# Nanobody mutations at the surface of UreE

The target is the urease accessory protein UreE from *Deinococcus roseus*.

Target sequence: MSTRLSGLKRSLLPQSAAEPVQTGPAAGLIRIDRLPEQTLQTLQTLQVVSLPMTCLDRHRVRRRLHTPDGLELGLALPTGTVLHPGMLLHLTPEKAYPIEAAPEEVLCIFPSSMEEALKVAHAIGNLHRDVQINGMQLCILHEPTMELALNRLGVHFERSTRAFLGKPAWEH

Starting nanobody, numbered sequentially: DVQLVESGGGLVQPGGSLRLSCAASESIFFYYPMAWYRQGPGEQRELVAVIYSDGKTLYADSVKGRFTISRDNAKNMVYLLMSNLRPEDTAVYYCNRVGYDPWGQGTQVTVSS

This is the structural model for those sequences.
Amino acid sequence: MSTRLSGLKRSLLPQSAAEPVQTGPAAGLIRIDRLPEQTLQTLQTLQVVSLPMTCLDRHRVRRRLHTPDGLELGLALPTGTVLHPGMLLHLTPEKAYPIEAAPEEVLCIFPSSMEEALKVAHAIGNLHRDVQINGMQLCILHEPTMELALNRLGVHFERSTRAFLGKPAWEH
Amino acid sequence: DVQLVESGGGLVQPGGSLRLSCAASESIFFYYPMAWYRQGPGEQRELVAVIYSDGKTLYADSVKGRFTISRDNAKNMVYLLMSNLRPEDTAVYYCNRVGYDPWGQGTQVTVSS
């Protein structure tokens, strides 16, 4: 709370007054500093307005975003919070705003054997990249350096645009 | 293009148990909250239970203590264990990701008095 010093008369305004303290440039910005509580009734009855977010977007929890239906949200969640697909970011009497994984550029890797899959997973882990694993198929975010690495391994892969839900090694 | 297949329904007496299974064709579905819904004759589809990716669950009041939703992400499966079944539980049961429009065929549960 910043107040004017040196005998400022207006700084004595009682804290119990209902006047809001505006920060930042946007009047009417909806502040999101915690996630709403979900109930089955709200999930069943409300119009859904999905908020597409890439993997990187889901880690950026202190920023502005615009909803598809015209709201401006000011995220102010605790640093280190990670958003996940399906979490509700905002709730009004009429609408629910869940997070959706946005499509983004990925490399989808199709090993031909378990041995090849293990070698590829080990290599990705050594490069400290998040990986999405489904059976023997692996996906990573697209980067030219990762394309080069996969070419050197000689594994079959394809570039694709799809949701990426990769995890660091310790979360597998 | 995701297919959802419900199974495990049947005819059961009041007080009985059934376990429903739900398979999805793509594992990405299991990064979202998954749910069981039901629709009785002439009724709207209603949400029965939800399971989040972190394992948290929500239940309709009418089924709390009797139904258990669970998931097996390695097998791309969601389950609904229904215990102490009542005639009012009679419905077609559907699984889906919350908010997703395409539906499977569902599985019929009939609790005959």
């Amino acid at each position: 709370m910043s107040t004017r010093l040196s005998g400022l008369k207006r700084s004595l305004l009682p804290q119990s007054a209902a006047e809001p303290v505006q920060t930042g440039p946007a009047a009417g910005l909806i502040r999101i500093d915690r996630l709403p509580e979900q109930t089955l009734q709200t999930l069943q009855t409300l119009q859904v307005v999905s908020l597409p977010m890439t993997c990187l977007d889901r880690h950026r929890v202190r920023r502005r975003l615009h909803t598809p239906d015209g709201l401006e949200l000011g995220l102010a969640l605790p640093t280190g919070t990670v958003l996940h697909p399906g979490m509700l970011l905002h709730l009004t009497p009429e609408k629910a705003y869940p997070i959706e994984a946005a499509p983004e550029e990925v490399l989808c890797i199709f090993p031909s054997s378990m041995e090849e899959a293990l070698k590829v997973a080990h290599a990705i882990g050594n490069l400290h990249r998040d990986v999405q694993i489904n059976g023997m198929q692996l996906c990573i975010l697209h980067e030219p350096t990762m394309e080069l690495a996969l070419n050197r391994l000689g594994v079959h892969f394809e570039r694709s645009t799809r949701a990426f839900l990769g995890k660091p090694a310790w979360e597998h | 293009d995701v297919q959802l297949v419900e199974s495990g329904g049947g005819l059961v007496q009041p007080g009985g148990s059934l376990r429903l299974s739900c398979a999805a064709s793509e594992s990405i579905f299991f990064y979202y909250p998954m749910a069981w819904y039901r629709q009785g004759p002439g009724e709207q589809r209603e949400l029965v239970a939800v399971i989040y990716s972190d394992g948290k669950t929500l239940y309709a009041d009418s089924v709390k203590g009797r139904f258990t939703i669970s998931r097996d992400n390695a097998k791309n499966m969601v389950y609904l264990l229904m215990s102490n079944l009542r005639p009012e539980d009679t419905a077609v049961y559907y699984c889906n990701r919350v908010g997703y429009d395409p539906w499977g065929q569902g599985t019929q549960v009939t609790v005959s008095s």

All structures and binding effects described here were predicted by computation, and none was measured in the laboratory.

## The CDR loops around target L40, L43 and E100

The first candidate, Y32H/Y59L, performed about as well in silico as the starting design, which remained the reference (the best design so far). In CDR1, Y32 had packed against target P85 and hydrogen-bonded to the backbone of A101. The shorter histidine only grazed target E100 in a shifted pose, and the contacts do not explain why this cost so little. In CDR2, tyrosine and leucine at 59 both merely brushed target L40.

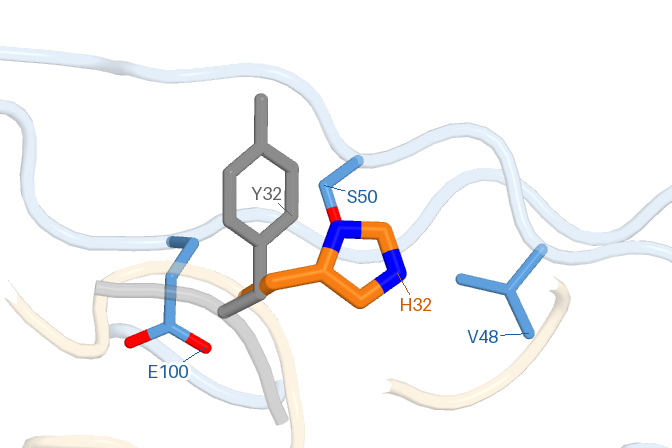
Y32H near target V48, S50 and E100, with the old binder overlaid on the new pose (old side chain gray, new orange, target blue). Dashes in these pictures mark polar contacts in a single prediction; some don't hold up in repeat predictions, and the text doesn't count them.

V98N, in CDR3, gave a poorer predicted binder. The valine had lightly touched target L43, and with asparagine the complex could not be placed reliably. A polar amide may be a bad neighbor for that leucine, even where contact is slight.

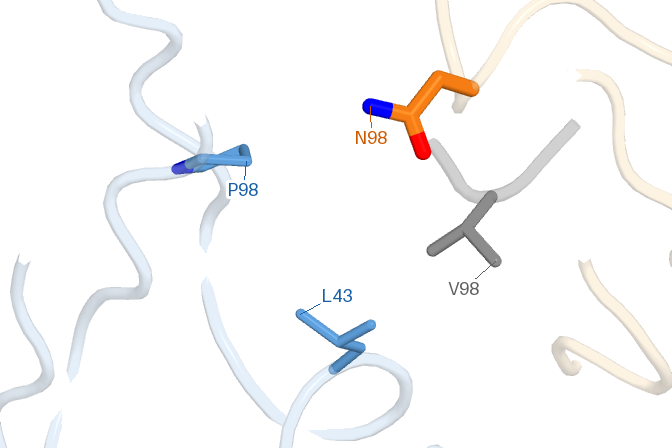
V98N with target L43 and P98.

Y59V/R97N was disfavored by the calculation. Y59 had been peripheral, but R97 in CDR3 had formed a salt bridge with target E100, which a short, neutral asparagine cannot reproduce. No dependable pose emerged. The lost charge is the likelier cause, although neither mutation was tested alone.

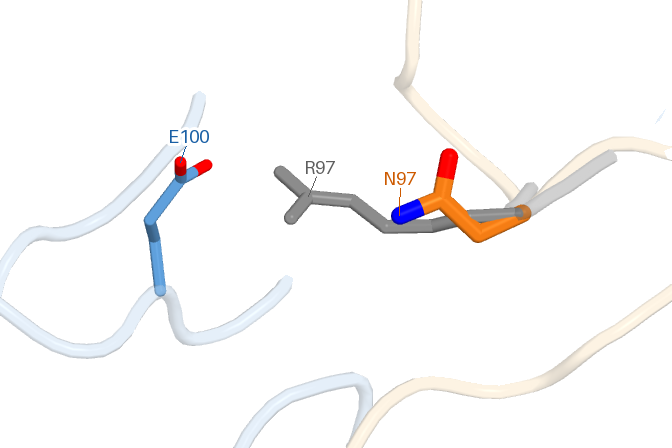
R97N overlaid on the earlier pose, beside target E100.

Y32Q left predicted affinity essentially unchanged and was not kept. As the pose shifted, glutamine exchanged the tyrosine's contacts with target P85 and A101 for a hydrogen bond to E100. One polar interaction apparently could stand in for another here.

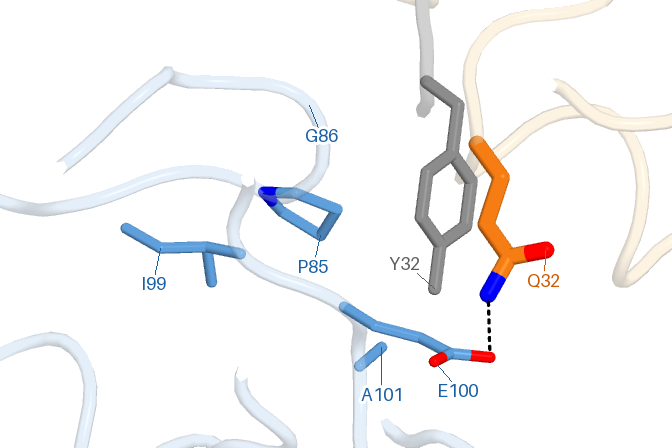
Y32Q among target P85, G86, I99, E100 and A101.

## CDR1 near target L165 and CDR2 along the helix

Y31E/L58F underperformed in silico. Y31 in CDR1 had rested on target L165, and L58 in CDR2 on T39 and the helical L40. The candidate had no trustworthy pose, so either a charge beside L165 or a rigid ring beside L40 could have been responsible.

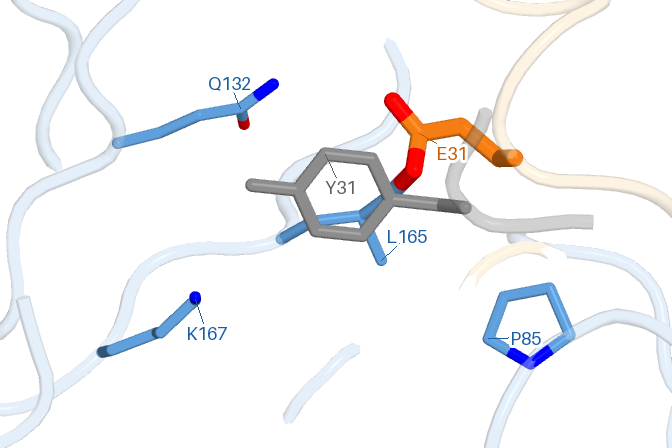
Y31E with target P85, Q132, L165 and K167.

The CDR1 pair S27G/I28T made no appreciable difference to predicted binding. S27 had skimmed target N134, and I28 had skimmed A163 and L165. In the shifted pose, glycine made no lasting contact and threonine just reached L165, as might be expected at the rim of an interface.

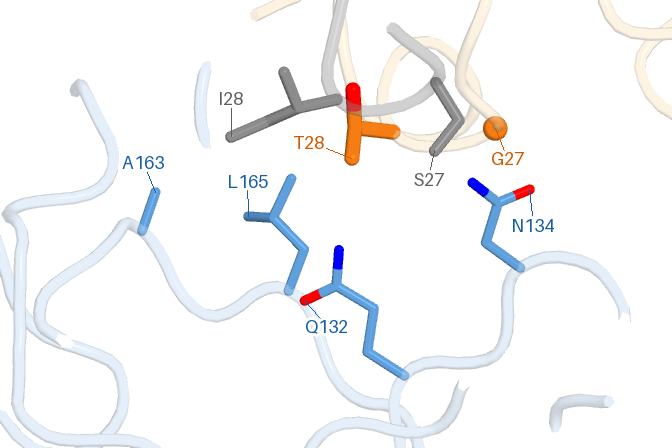
S27G and I28T near target Q132, N134, A163 and L165.

V50P/L58F was expected to reduce affinity. Both CDR2 residues had packed against target L40, with L58 also covering T39, and the model could not settle on a pose without them. Proline removes a backbone hydrogen-bond donor and may have distorted the binder's strand. L58F had now appeared in two disfavored candidates, though never alone.

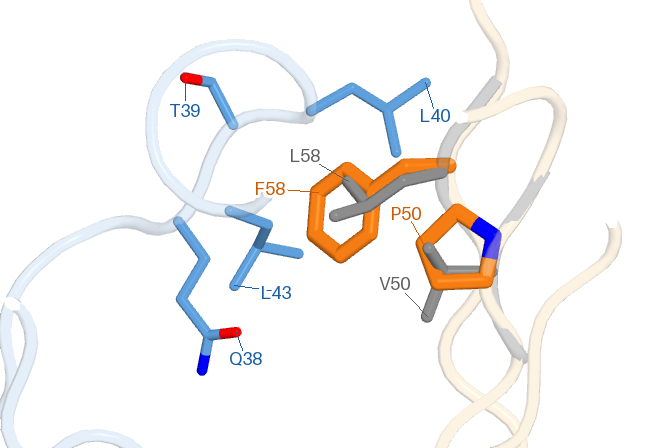
V50P and L58F overlaid on the earlier pose, with target Q38, T39, L40 and L43.

The calculation also disfavored Y32V/L58V. Valine at 32 could not supply the hydrogen bond to target A101, and valine at 58 has less reach toward T39 and L40 than leucine. With no reliable pose, the two effects could not be separated.

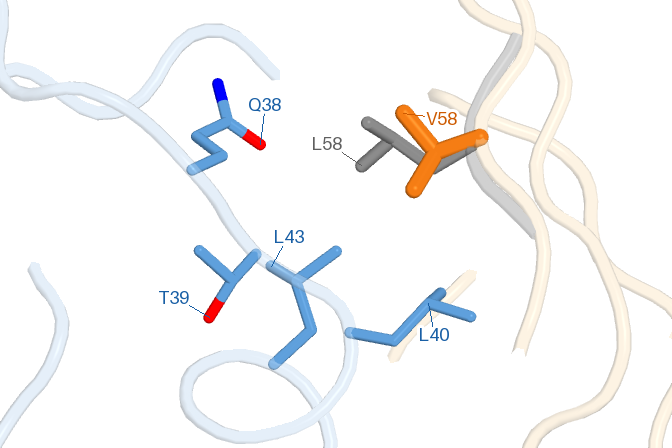
L58V overlaid on the earlier pose, with target Q38, T39, L40 and L43.

I28T alone was on a par with the reference in silico. The pose shifted, and the isoleucine's faint contacts with target A163 and L165 disappeared, again suggesting that this CDR1 side chain contributed little.

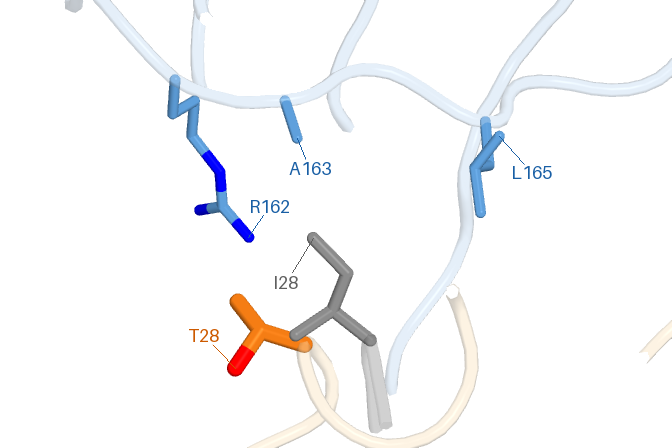
I28T near target R162, A163 and L165.

E26Q/F30E was a better predicted binder and became the reference. Neither CDR1 residue had made steady contact with the target, and Q26 still made none. E30, however, formed a salt bridge with target K167, while the binder's Y100 gained a hydrogen bond to target E100. Replacing an unengaged aromatic ring with an acid near a lysine is chemically sensible, but the gain cannot be assigned to one mutation.

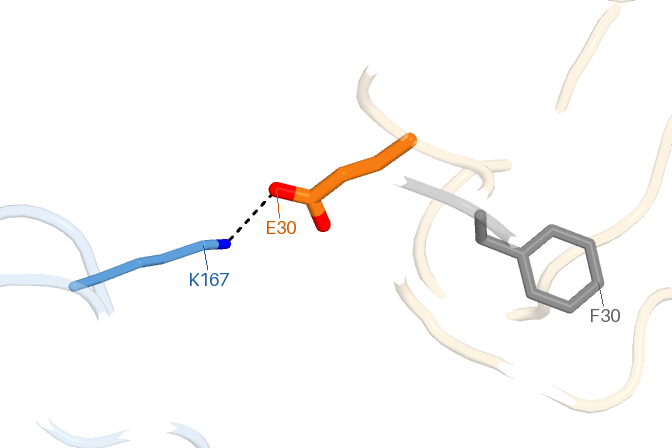
F30E beside target K167.

## CDR3 at the target's strands and CDR1 at its loops

G99Y outperformed the reference in silico by a wide margin and was carried forward. This CDR3 glycine had scarcely reached target V48. Tyrosine packed against the helical L43 and the strand residues V48 and P98, and hydrogen-bonded to Q38. The pose shifted, and framework R45 lost its backbone hydrogen bond to target Q44. Covering a hydrophobic patch that glycine had left open probably more than repaid that loss.

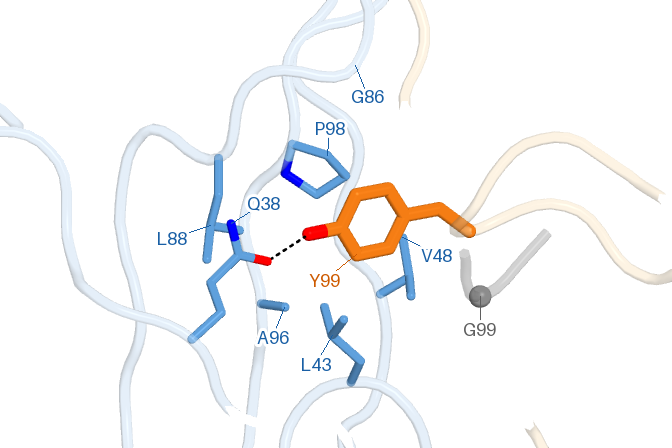
G99Y among target Q38, L43, V48, G86, L88, A96 and P98.

Y32F/Y99H was a far poorer predicted binder. In the reference, Y32 now lay against target P85 and G86 and hydrogen-bonded to E100, whereas F32 only packed on P85 and L165. The smaller, more polar H99 kept target V48 and P98 but lost L43 and the bond to Q38. The pose moved, taking the binder's Y31 off target H84 and P85 and breaking its Y100 bond to target E100.

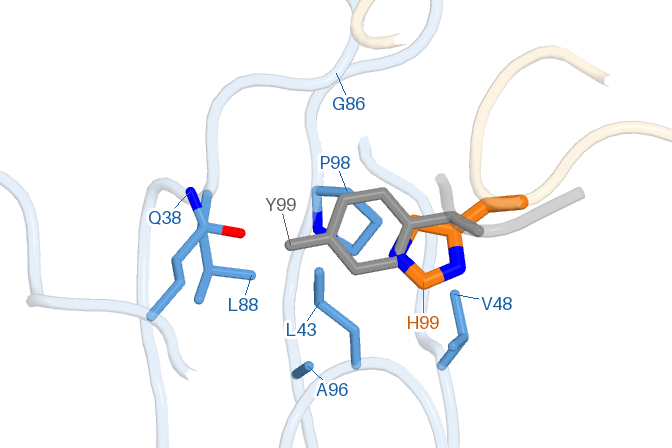
Y99H among target Q38, L43, V48, G86, L88, A96 and P98.

E30P/Y59S underperformed in silico. Proline gave up the salt bridge to target K167, while serine at 59 stayed in marginal contact with L40. In the altered pose, Y31 left target H84 and P85, and Y32 lost its bond to E100. Proline may have constrained CDR1 unfavorably, though a contribution from Y59S cannot be excluded.

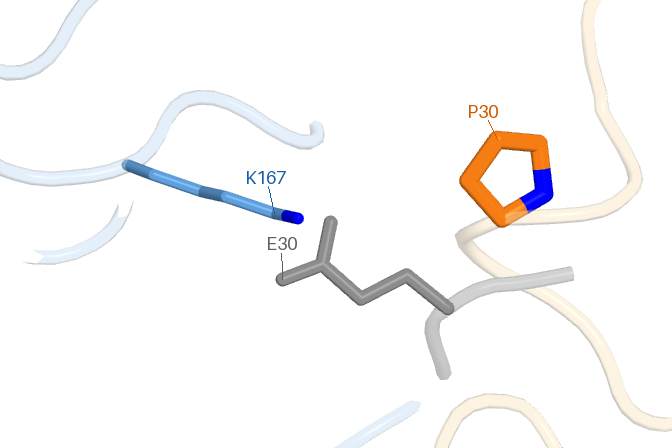
E30P beside target K167.

With E30G/Y52I, predicted affinity held roughly level, and the reference stood. Glycine also gave up the bridge to target K167. In CDR2, isoleucine retained the packing of Y52 on target Q38 but not its hydrogen bond, and the shifted pose lacked the bond from Y32 to target E100. The contacts do not account for this tolerance, but it suggests that the K167 bridge was dispensable and that its loss alone did not explain the previous result.

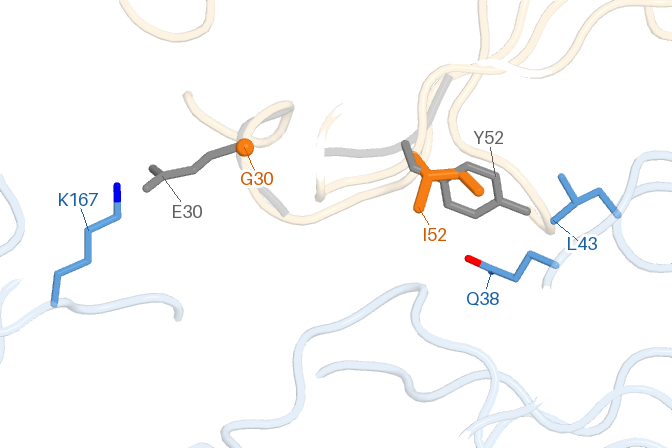
E30G and Y52I with target Q38, L43 and K167.

The CDR3 pair V98R/Y99H was strongly disfavored by the calculation. Both original residues had packed on target L43, and Y99 had also engaged Q38, V48 and P98. No credible pose remained. A long, charged arginine and a polar histidine probably suited this hydrophobic surface badly, in keeping with V98N and the earlier H99 candidate.

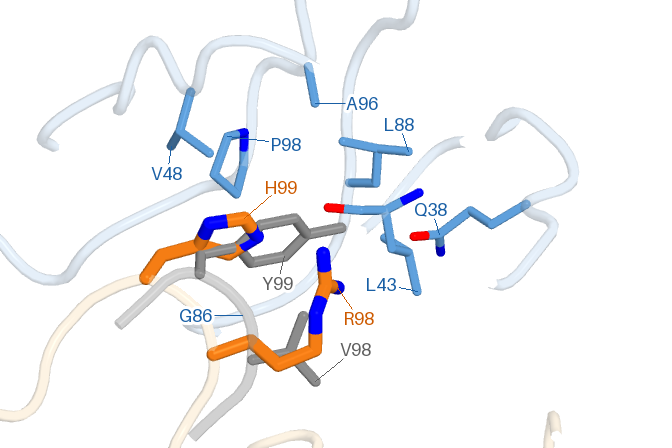
V98R and Y99H overlaid on the earlier pose, with target Q38, L43, V48, G86, L88, A96 and P98.

Y32F alone was expected to reduce affinity. Without the hydroxyl, the ring lost its hydrogen bond to target E100 and packed on P85 and L165 instead of P85 and G86. Y31 again left target H84 and P85, and the binder's Y100 lost its bond to target E100. Since histidine and glutamine had been tolerated at 32 in the starting design, a polar group seems to matter here. The drop was smaller than for Y32F/Y99H, implying that H99 had carried its own cost.

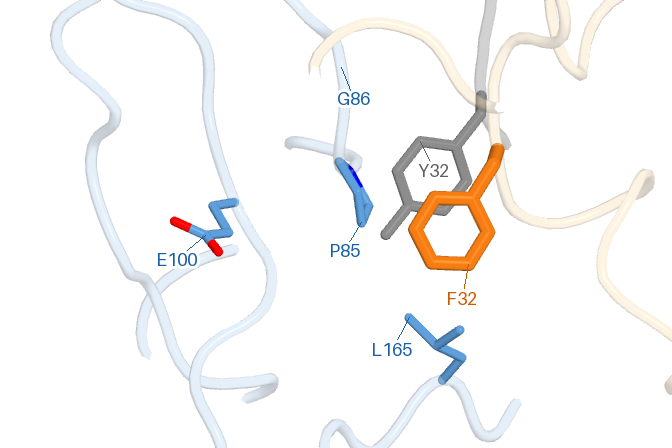
Y32F among target P85, G86, E100 and L165.

Y31G/Y99F was favored by the calculation and became the reference. Y31 had packed on target H84, P85 and L165, whereas glycine only brushed the latter two. F99 gave up the hydrogen bond to target Q38 but kept L43, V48 and P98, and added T45, L88 and A96. The binder's E30 traded target K167 for a salt bridge with R162, a hydrogen bond to Q132 and packing on L165, while Y32 and Y100 lost their bonds to target E100. Plausibly the nonpolar ring fitted the patch better and glycine made room for E30, but neither mutation was isolated.

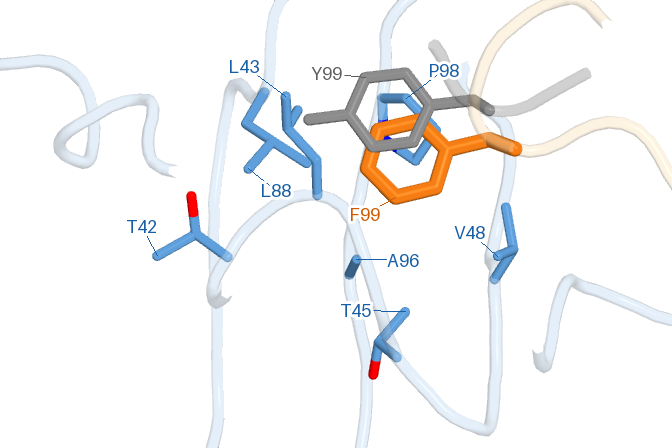
Y99F among target T42, L43, T45, V48, L88, A96 and P98.

## The resulting complex

That candidate was the best overall. It differed from the start by E26Q/F30E/Y31G/G99F and was a far better predicted binder, with a confidently modelled interface.

Final nanobody: DVQLVESGGGLVQPGGSLRLSCAASQSIFEGYPMAWYRQGPGEQRELVAVIYSDGKTLYADSVKGRFTISRDNAKNMVYLLMSNLRPEDTAVYYCNRVFYDPWGQGTQVTVSS

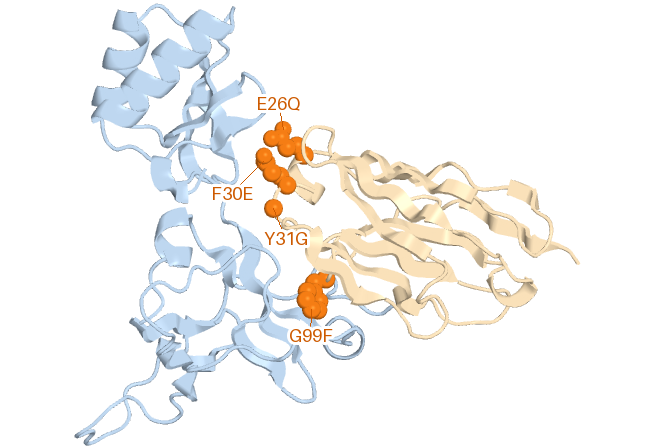
The whole final complex, with the target pale blue, the binder pale orange and side chains that differ from the start as orange spheres.

## What UreE wants from a binder

Above all, the predictions favor a large hydrophobic ring at binder position 99, covering target L43, V48 and P98 and, with phenylalanine, also T45, L88 and A96. Aliphatic residues surround the neighboring helix: binder V50 and V98 meet target L43, L58 meets T39 and L40, and framework L47 packs on L40 and Q44, with a backbone hydrogen bond to the latter. Binder Y52 hydrogen-bonds to target Q38, although isoleucine was tolerated in a paired change.

In CDR1, the predictions favor a side chain at 32 that can hydrogen-bond. In the final design, Y32 bonds to the backbone of target A101 and packs on P85 and G86, with binder P33 also against G86. Glutamate at 30 suits target R162 or K167, though it did not appear essential, and positions 27, 28 and 31 can be small.

The calculations argue against polar or charged residues at 98, histidine or glycine at 99, and phenylalanine at 32. On weaker evidence from paired mutations, they also discourage proline at 30 or 50, glutamate at 31, and replacing L58 or R97.